# Designing a minibinder for the fatty acid synthase alpha subunit Lsd1

An exposed stretch of beta strands poses an awkward chemical problem. Its hydrophobic side chains need covering, while the backbone groups and charged residues among them give up water willingly only when offered another polar partner. Our target, the eukaryotic fatty acid synthase alpha subunit Lsd1, presents such a surface, and the binder is a 70-residue miniprotein. Every structure and outcome here is a computational prediction, untested by experiment.

Target sequence: MSQQADSEKVALEYLAQQQAQSLVRQTGIGVDIELIADINIENETFIERNFTAAEQEYCWARPNPHASFAGKWCAKEAVIKAVSSADLEHEKVWVKGSAAPLIDIEITIGASGAPMVVLHGEAKEAVEKTGVTQIKVSISHIDKFAIATAIANMW

Starting binder: DDNDNVAVAVARDPDGKELIVIMTVNPFVVIILIQYGDKFLIIRITPNGIQHYRSDDKDFFDDFDDDDDQ

This is the structural model for those sequences.
């Protein structure tokens, strides 16, 4: 192992310790699973209403666009669940019948290549009312499924 | 429901094979269990780091890497 790898391990252990302490205080979590085939990427209205132009451009550029769209869909749903779980005192964090428009929960790619959450419009306003200050998400694909997990931290 | 948060998702493919994902959070630990058929992966996140426990079938999880979003 290089000296750089040793330093990186120490930093990762420190961050894990900080996250574990944060997770104890007030944390919401969410998980979602989608069968990739159930995400109808041929329905242009569905895509336009739920994915930003940047998300669409990214997904269509992937080796498997269908799986990529399903992953982002899963992540958006997991985020909704995590925020709802974090805000136990305000069970109406999302407006009834029109939960945050999923287009406003944008799943981008961070510098490390990991998915990141950017909130817009109504979703941003709703989350700000909850006290949630950080949302983390992970996306995986297994066989014919997309899986997403989300953590919503309140500081 | 006490100090722990638990999230569960379950899905079934057309052949009836079930995928279960369970995520738990308790003081100082996050555990994610993924079970698909007779295969599993457990991810455990602690202040000391991240550990992975999986079934002996390494080909399943390594060969089905569809994380092209990463």
């Amino acid at each position: 192992m290089s000296q750089q790898a040793d330093s990186e391990k120490v930093a990762l252990e420190y961050l894990a310790q900080q996250q574990a302490q944060s997770l104890v205080r007030q944390t919401g979590i969410g998980v979602d699973i989608e069968l990739i085939a159930d995400i109808n990427i041929e329905n242009e209205t569905f895509i336009e209403r739920n994915f930003t132009a940047a998300e669409q451009e990214y997904c269509w550029a992937r080796p498997n666009p269908h799986a990529s769209f399903a992953g982002k869909w899963c992540a958006k749903e997991a985020v909704i669940k995590a925020v709802s779980s974090a805000d136990l005192e305000h069970e109406k964090v999302w407006v009834k019948g029109s939960a945050a428009p999923l287009i406003d929960i944008e799943i981008t790619i961070g510098a490390s290549g990991a998915p990141m959450v950017v909130l817009h419009g109504e979703a941003k306003e709703a989350v700000e009312k909850t006290g949630v200050t950080q949302i983390k998400v992970s996306i995986s694909h297994i066989d014919k499924f997309a899986i997403a997990t989300a953590i919503a931290n309140m500081w | 429901d006490d100090n722990d948060n638990v999230a569960v998702a379950v899905a079934r493919d057309p052949d009836g094979k079930e995928l279960i994902v369970i995520m738990t959070v308790n003081p100082f630990v996050v555990i994610i269990l993924i079970q698909y058929g007779d295969k599993f992966l457990i991810i455990r996140i602690t202040p000391n780091g991240i550990q992975h426990y999986r079934s002996d079938d390494k080909d399943f999880f390594d060969d089905f890497d569809d994380d092209d979003d990463q």

At the outset, the binder's first two strands lie against the target's Ile29, Val31, Ile33, Phe145 and Ile147. The binder's Tyr36, on the third strand, meets the target's Ile142, Asp143 and Phe145, and the binder's acidic tail runs past the target's Ser140. Each variant is built on the current lead, the best design so far, and compared with it.

## Asn5 to Lys, Ala11 to Lys and Phe60 to Leu

I'd call this trio a winner for predicted binding, and it becomes the current lead. On the first strand, the binder's Asn5 only grazes the target's Thr27 and Ile29. Lys5 packs against both, reaches the target's Val24 and Arg25, and hydrogen-bonds to the Thr27 backbone. Lysine suits such a spot, with a hydrocarbon stem for packing and a polar tip.

The binder's Lys11 keeps alanine's contacts with the target's Ile33 and Phe145, and Leu60, in a loop, still meets the target's Ile142. The pose shifts, bringing the binder's Pro27 onto the target's Ala20. Lys5 is a plausible source of the gain, but it is not tested alone.

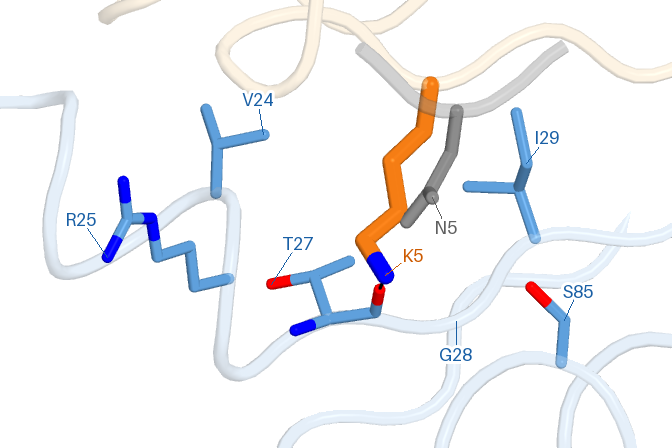
Asn5 to Lys beside the target's Val24, Arg25, Thr27 and Ile29, with the old side chain gray, the new one orange and target residues blue. In every panel, a dashed line is a polar contact in that particular model; the text follows the consensus of the predictions, so the two can differ.

## Ala9 to Pro and Phe61 to Leu

Relative to the current lead, this variant is predicted to bind far worse, and it is dropped. The binder's Ala9 lies mid-strand against the target's Val31, Asp32 and Ile33. With proline there, the binder adopts another pose, with Pro9 against the target's Glu8. Proline lacks a backbone NH and fits poorly within a strand, which may explain the move. The binder's loop residue 61 also loses its contact with the target's Ile142.

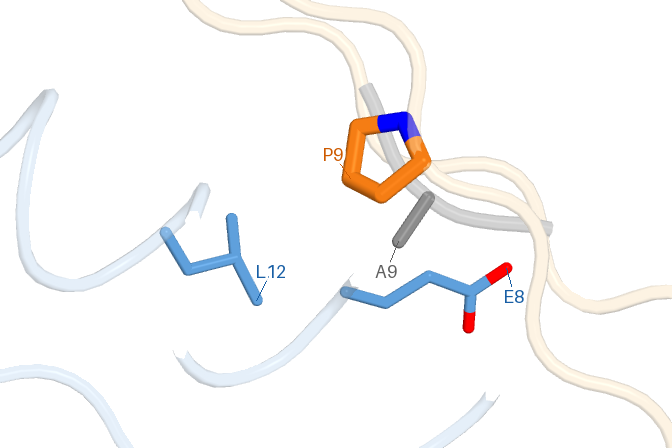
Ala9 to Pro near the target's Glu8 and Leu12, with the old binder laid onto the new pose.

## Met23 to Leu and Lys58 to Asp

The predicted binding outlook for this pair is positive, and both changes are carried forward. On the second strand, the binder's Met23 touches the target's Ile29, Val31, Thr149 and Ile151. Leu23 keeps all but Ile151, while the binder's loop residue 58 makes no stable contact in either form. As the pose shifts, the binder's Lys5 leaves the target's Val24 and its Pro27 leaves the target's Ala20.

The contacts do not explain the gain. Leucine may suit this hydrophobic patch because it has less flexibility to lose than methionine.

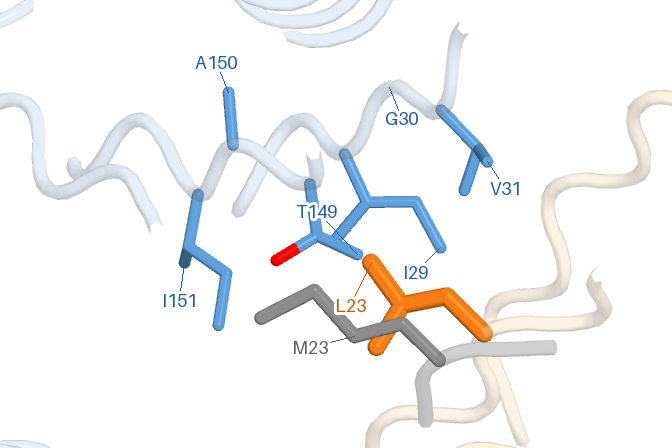
Met23 to Leu among the target's Ile29, Val31, Thr149 and Ile151.

## Lys5 to Pro and Asp69 to Glu

I'd call this pair a heavy loser for predicted binding, so the current lead stays. The binder's Lys5 hydrogen-bonds to the backbone of the target's Thr27 and packs against Thr27 and Ile29. Pro5, which has no hydrogen-bond donor, holds no target residue. In the binder's tail, Glu69 loses aspartate's faint contact with the target's Tyr58, and the binder sits in a different pose.

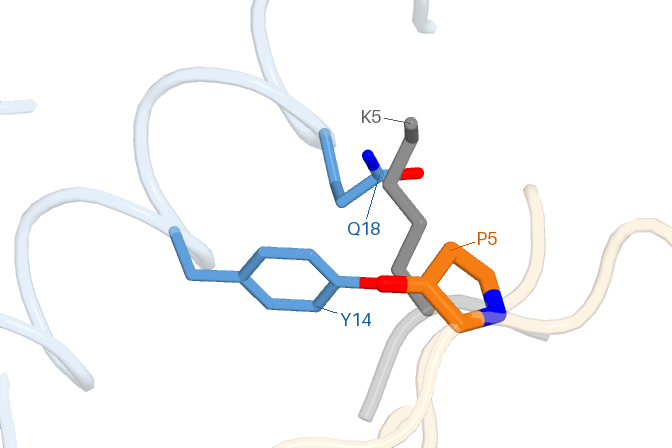
Lys5 to Pro near the target's Tyr14 and Gln18, with the old binder laid onto the new pose.

## Lys5 to Thr and Asp69 to Gln

Against the current lead, this variant is expected to bind worse and is set aside. The binder again takes another pose, with Thr5 merely brushing the target's Gln19 and Gln69 making no lasting contact. Threonine is comfortable in strands and can donate a hydrogen bond, but it may be too short to replace lysine at the target's Thr27.

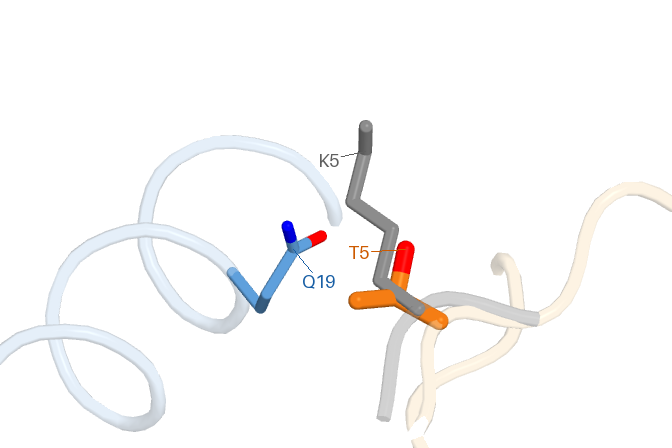
Lys5 to Thr near the target's Gln19, with the old binder laid onto the new pose.

## Asp1 to Met and Tyr36 to His

Here the predicted outlook is strongly negative, and neither change is kept. The binder's first residue stays clear of the target either way. The binder's Tyr36 hydrogen-bonds to the target's Asp143 and packs against Ile142, Asp143 and Phe145. His36 preserves the interactions with Asp143 but loses both hydrophobic neighbors.

The shifted pose restores contacts with the target's Val24 and Ala20, yet these do not compensate. The hydrogen bond alone seems insufficient at this position.

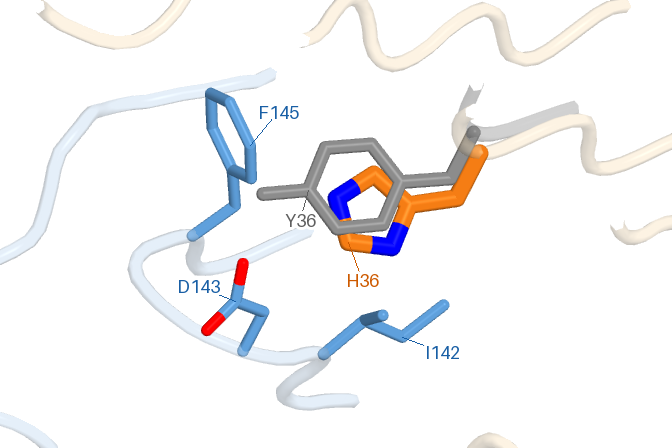
Tyr36 to His beside the target's Ile142, Asp143 and Phe145.

## Leu23 to Ile and Asp69 to Ser

I'd count this variant a large loss in modelled binding, and it is discarded. The binder's Ile23 still meets the target's Ile29 and Thr149 but misses Val31, perhaps because isoleucine branches closer to the backbone than leucine does. Ser69 loses the light contact with the target's Tyr58, so either change could be responsible. In the shifted pose, the binder's Lys5 gains contacts with the target's Val24 and Ser85 backbone, without rescuing the design.

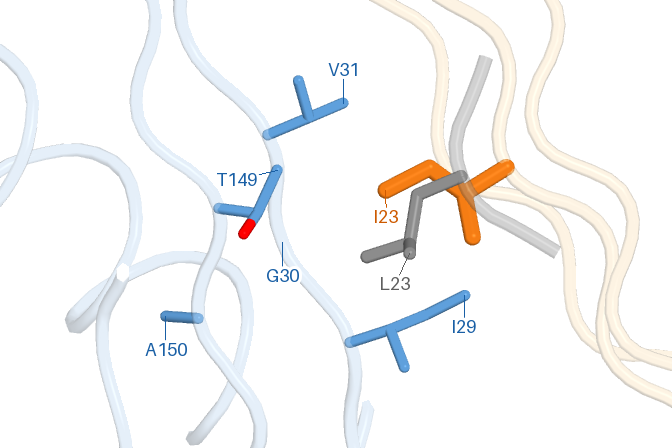
Leu23 to Ile beside the target's Ile29, Val31 and Thr149.

## Leu19 to Ile, Leu23 to Val and Leu60 to Phe

Compared with the current lead, this trio is predicted to bind worse and is not kept. The binder's Leu19, on the second strand, nestles among the target's Ile33, Ile142, Phe145 and Ile147. Ile19 loses Ile142, as do the binder's Phe60 and Tyr36, while Val23 keeps leucine's partners.

As the pose shifts, the binder's Tyr36 also loses its hydrogen bond to the target's Asp143. A salt bridge from the binder's Asp15 to the target's Lys144 breaks, and one from the binder's Lys11 to the target's Glu34 forms. A looser hold around the target's Ile142 is a reasonable reading.

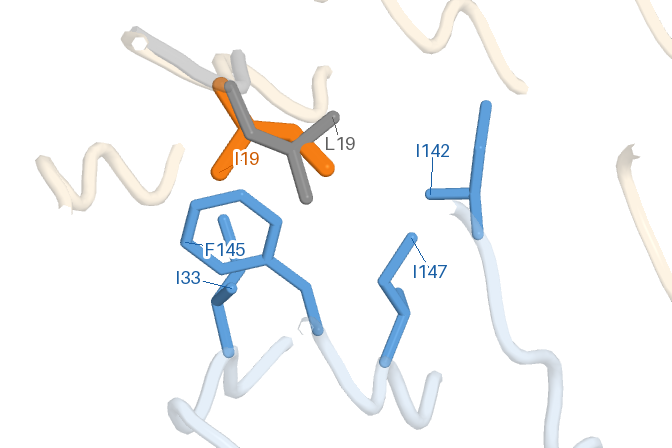
Leu19 to Ile among the target's Ile33, Ile142, Phe145 and Ile147.

## Ala7 to Ser and Leu19 to Ala

The computed binding outlook for this pair is very poor, so the current lead stands. No reliable pose emerges, leaving only the old contacts to reason from. The binder's Ala7 lies on the first strand against the target's Ile29, Gly30 and Val31, where serine would add a hydroxyl to a largely nonpolar patch. Trimming the binder's Leu19 to alanine would probably leave a gap beside the target's Ile33 and Phe145.

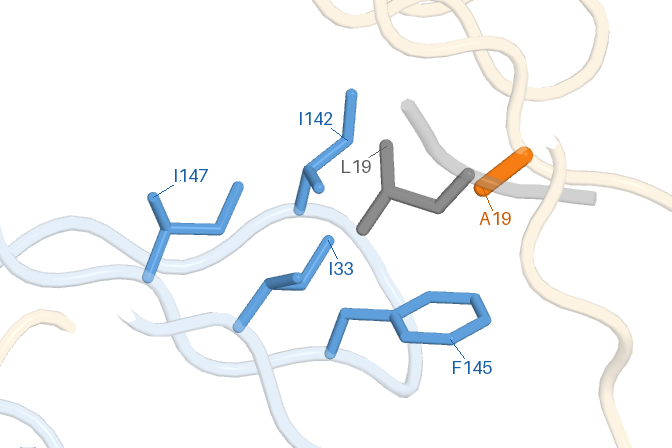
Leu19 to Ala with the target's Ile33, Ile142, Phe145 and Ile147.

## Lys5 to Gln and His52 to Tyr

I'd call this pair neutral for predicted binding, and the current lead is retained. Despite a shift in pose, the binder's Gln5 keeps the hydrogen bond to the target's Thr27 backbone and the packing against Ile29. This suggests that reach and a donor group matter more here than positive charge. On the fifth strand, the binder's Tyr52 gives up histidine's marginal contact with the target's Glu8.

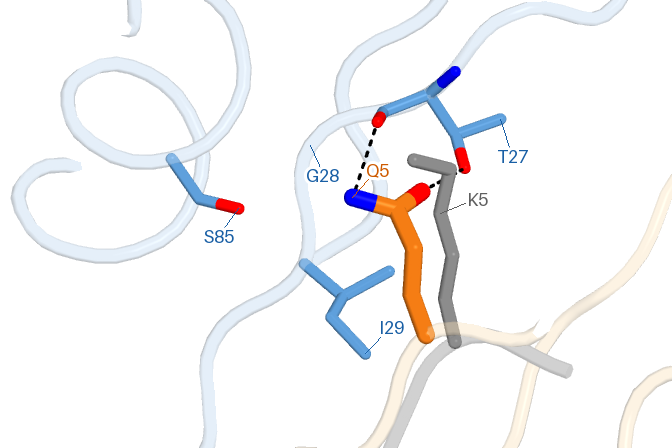
Lys5 to Gln beside the target's Thr27, Gly28, Ile29 and Ser85.

## Arg12 to Phe, Asn26 to Phe and Tyr36 to Phe

Relative to the current lead, this variant is expected to bind much worse and is dropped. It yields no trustworthy pose. In the current lead, the binder's Arg12, on the first strand, skims the target's Leu35 and Phe145, while Asn26, on the second, makes no stable contact. Phe36 lacks the hydroxyl that can hydrogen-bond to the target's Asp143. That loss may matter, but so may replacing two polar residues with large hydrophobic rings.

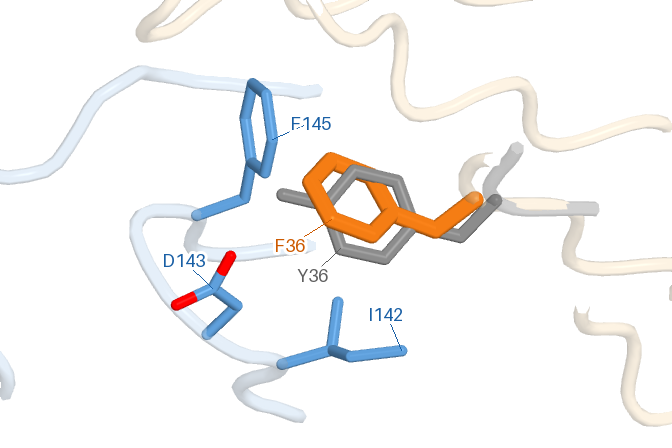
Tyr36 to Phe beside the target's Ile142, Asp143 and Phe145, with the variant laid onto the earlier design's pose.

## Lys5 to Tyr and Asp69 to Val

The predicted outlook for this pair is sharply negative, and neither change survives. The binder moves to a different pose, where Tyr5 only brushes the target's Tyr14 and Gln18 and Val69 has no steady partner. A rigid ring may be unable to follow lysine's path to the target's Thr27. However, the proline, threonine and tyrosine variants at position 5 all replace the binder's Asp69 too, so the two positions cannot be disentangled.

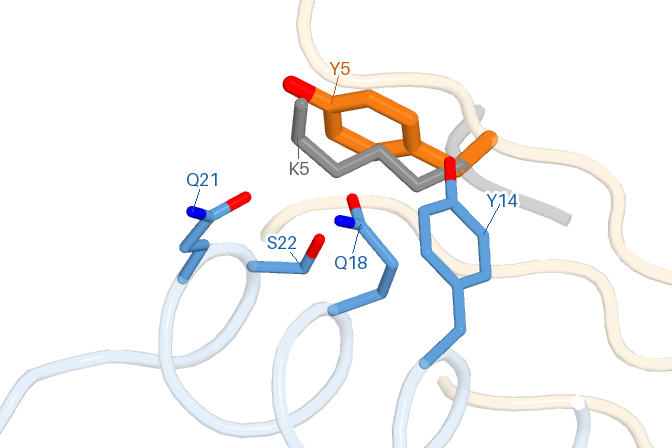
Lys5 to Tyr near the target's Tyr14, Gln18, Gln21 and Ser22, with the old binder laid onto the new pose.

## Val29 to Ala and Asp66 to Phe

I'd call this pair a winner in modelled binding, and it becomes the current lead. The binder's residue 29, on the third strand, has no stable target contact before or after. In the tail, the binder's Asp66 hardly reaches the target's Ile139, whereas Phe66 packs against the target's Ser138 and Ser140. Small serines can leave room for a ring to lie against a strand.

The pose shifts, and the binder's Asp67 gains a hydrogen bond to the target's Ser138, while the binder's Lys5 and Pro27 regain the target's Val24 and Ala20, respectively. Phe66 may be anchoring the tail, though Ala29 could contribute indirectly.

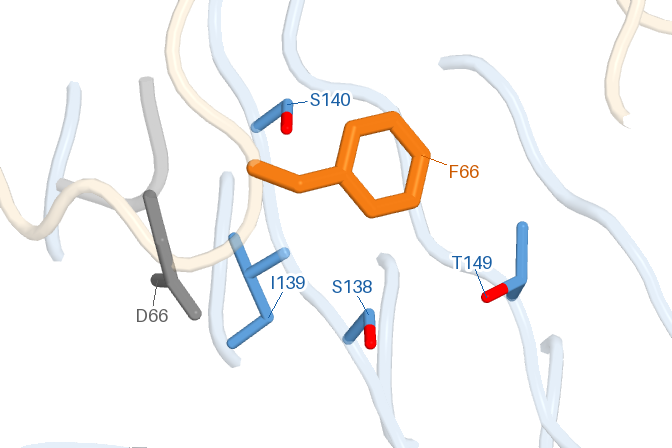
Asp66 to Phe beside the target's Ser138, Ile139 and Ser140, with the old binder laid onto the new pose.

## Val10 to Thr and Asn48 to Asp

This variant is predicted to bind about as well as the current lead, which stays. The binder's residue 10, on the first strand, only grazes the target's Ile33, whether it is valine or the similarly shaped threonine. Its loop residue 48 makes no steady contact in either form, so the interface has little reason to respond.

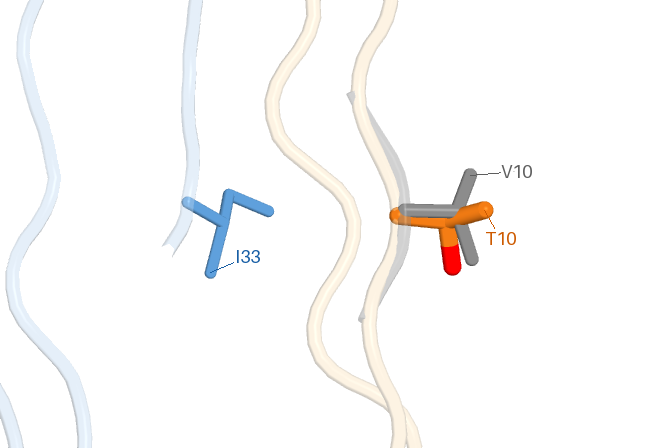
Val10 to Thr beside the target's Ile33.

## Lys17 to Asn, Ile34 to Leu and Asp59 to Gly

The computed outlook for this trio is negative, and it is left behind. On the third strand, the binder's Leu34 packs against the target's Ile147, which Ile34 scarcely touches. The binder's residues 17, on the second strand, and 59, in a loop, have no stable target partners before or after. The pose nevertheless changes, and these contacts do not explain the decline.

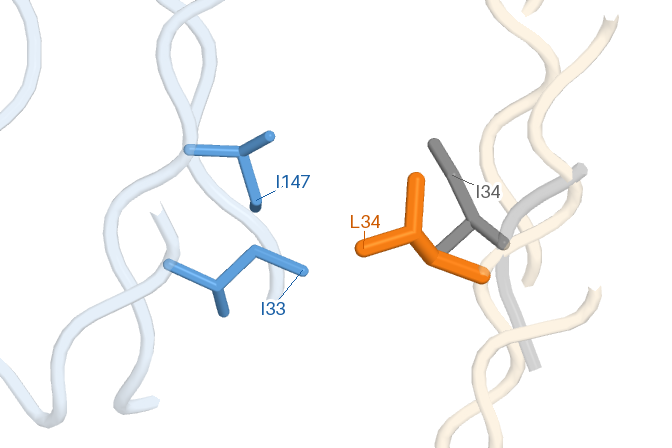
Ile34 to Leu near the target's Ile33 and Ile147.

## Val10 to Thr and Ile45 to Lys

I'd rate this pair neutral for predicted binding, and it is not adopted. The binder's Thr10 again skims the target's Ile33, and residue 45, on the fourth strand, stays off the interface. The binder's Asp67 loses its packing against the target's Ser138 and its backbone hydrogen bond with Ile139, at little apparent cost.

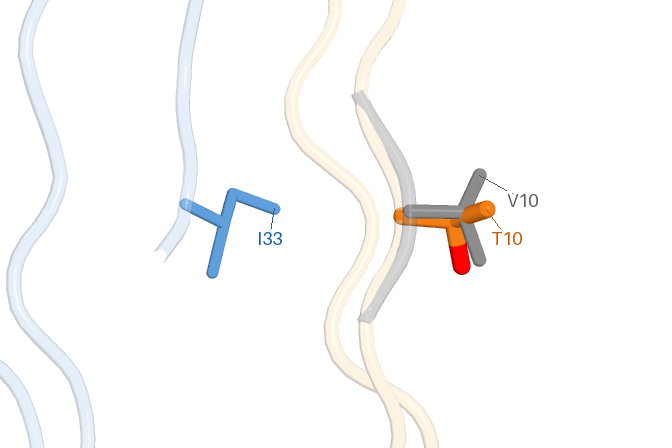
Val10 to Thr next to the target's Ile33.

## Leu19 to Phe and Phe28 to Trp

Against the current lead, this variant is modelled to bind worse and is not kept. The binder's Phe19 retains all of leucine's partners, while Trp28, in a loop, loses phenylalanine's contact with the target's Gln17. The binder's Lys11, Leu23 and Ile34 gain some packing, but its Asp13 and Asp15 lose their salt bridges to the target's Lys144. Asp13 also moves away from the like-charged target Asp143. The larger ring at position 19 may disturb this charged edge, although Trp28 could equally be responsible.

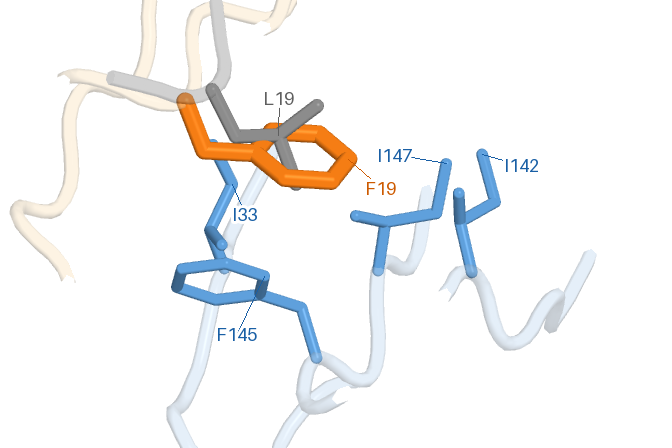
Leu19 to Phe among the target's Ile33, Ile142, Phe145 and Ile147.

## The resulting design

The best design overall is the variant that introduces Ala29 and Phe66, and it also carries Lys5, Lys11, Leu23, Asp58 and Leu60. It is predicted to bind far better than the starting design, with a confidently modelled interface.

Final binder: DDNDKVAVAVKRDPDGKELIVILTVNPFAVIILIQYGDKFLIIRITPNGIQHYRSDDDDLFDDFDFDDDQ

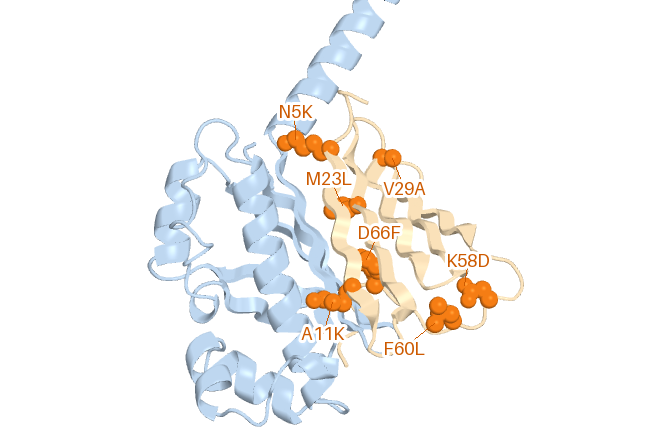
The final complex, with the target pale blue, the binder pale orange and side chains that differ from the start shown as orange spheres.

## What this target asks of a binder

The predictions favor a hydrophobic strand face over the target's Ile29, Val31, Ile33, Phe145 and Ile147. The binder supplies it with small alanines at 7 and 9, Val21, and leucines at 19 and 23. At the edges, they favor a long hydrogen-bond donor at binder position 5, lysine or glutamine, for the target's Thr27 backbone, and tyrosine at 36 to both pack and hydrogen-bond around the target's Asp143 and Phe145.

In the favored model, the binder's Asp13 and Asp15 pair with the target's Lys144, and its Leu60, Phe61 and Phe64 cover the target's Ile142. The binder's Phe66 lies over the target's Ser138 and Ser140, while its Asp67 and Asp68 hydrogen-bond along that strand and its Asp69 to the target's Tyr58.

Because changes come in groups, the warnings are tentative. The predictions argue against proline in the binder's first strand, resizing or rebranching Leu19, beta-branched residues at 23, and replacing Tyr36 or Asp69. They tolerate polar substitutions at positions 10, 45 and 48, which lie at the margin of the interface or outside it.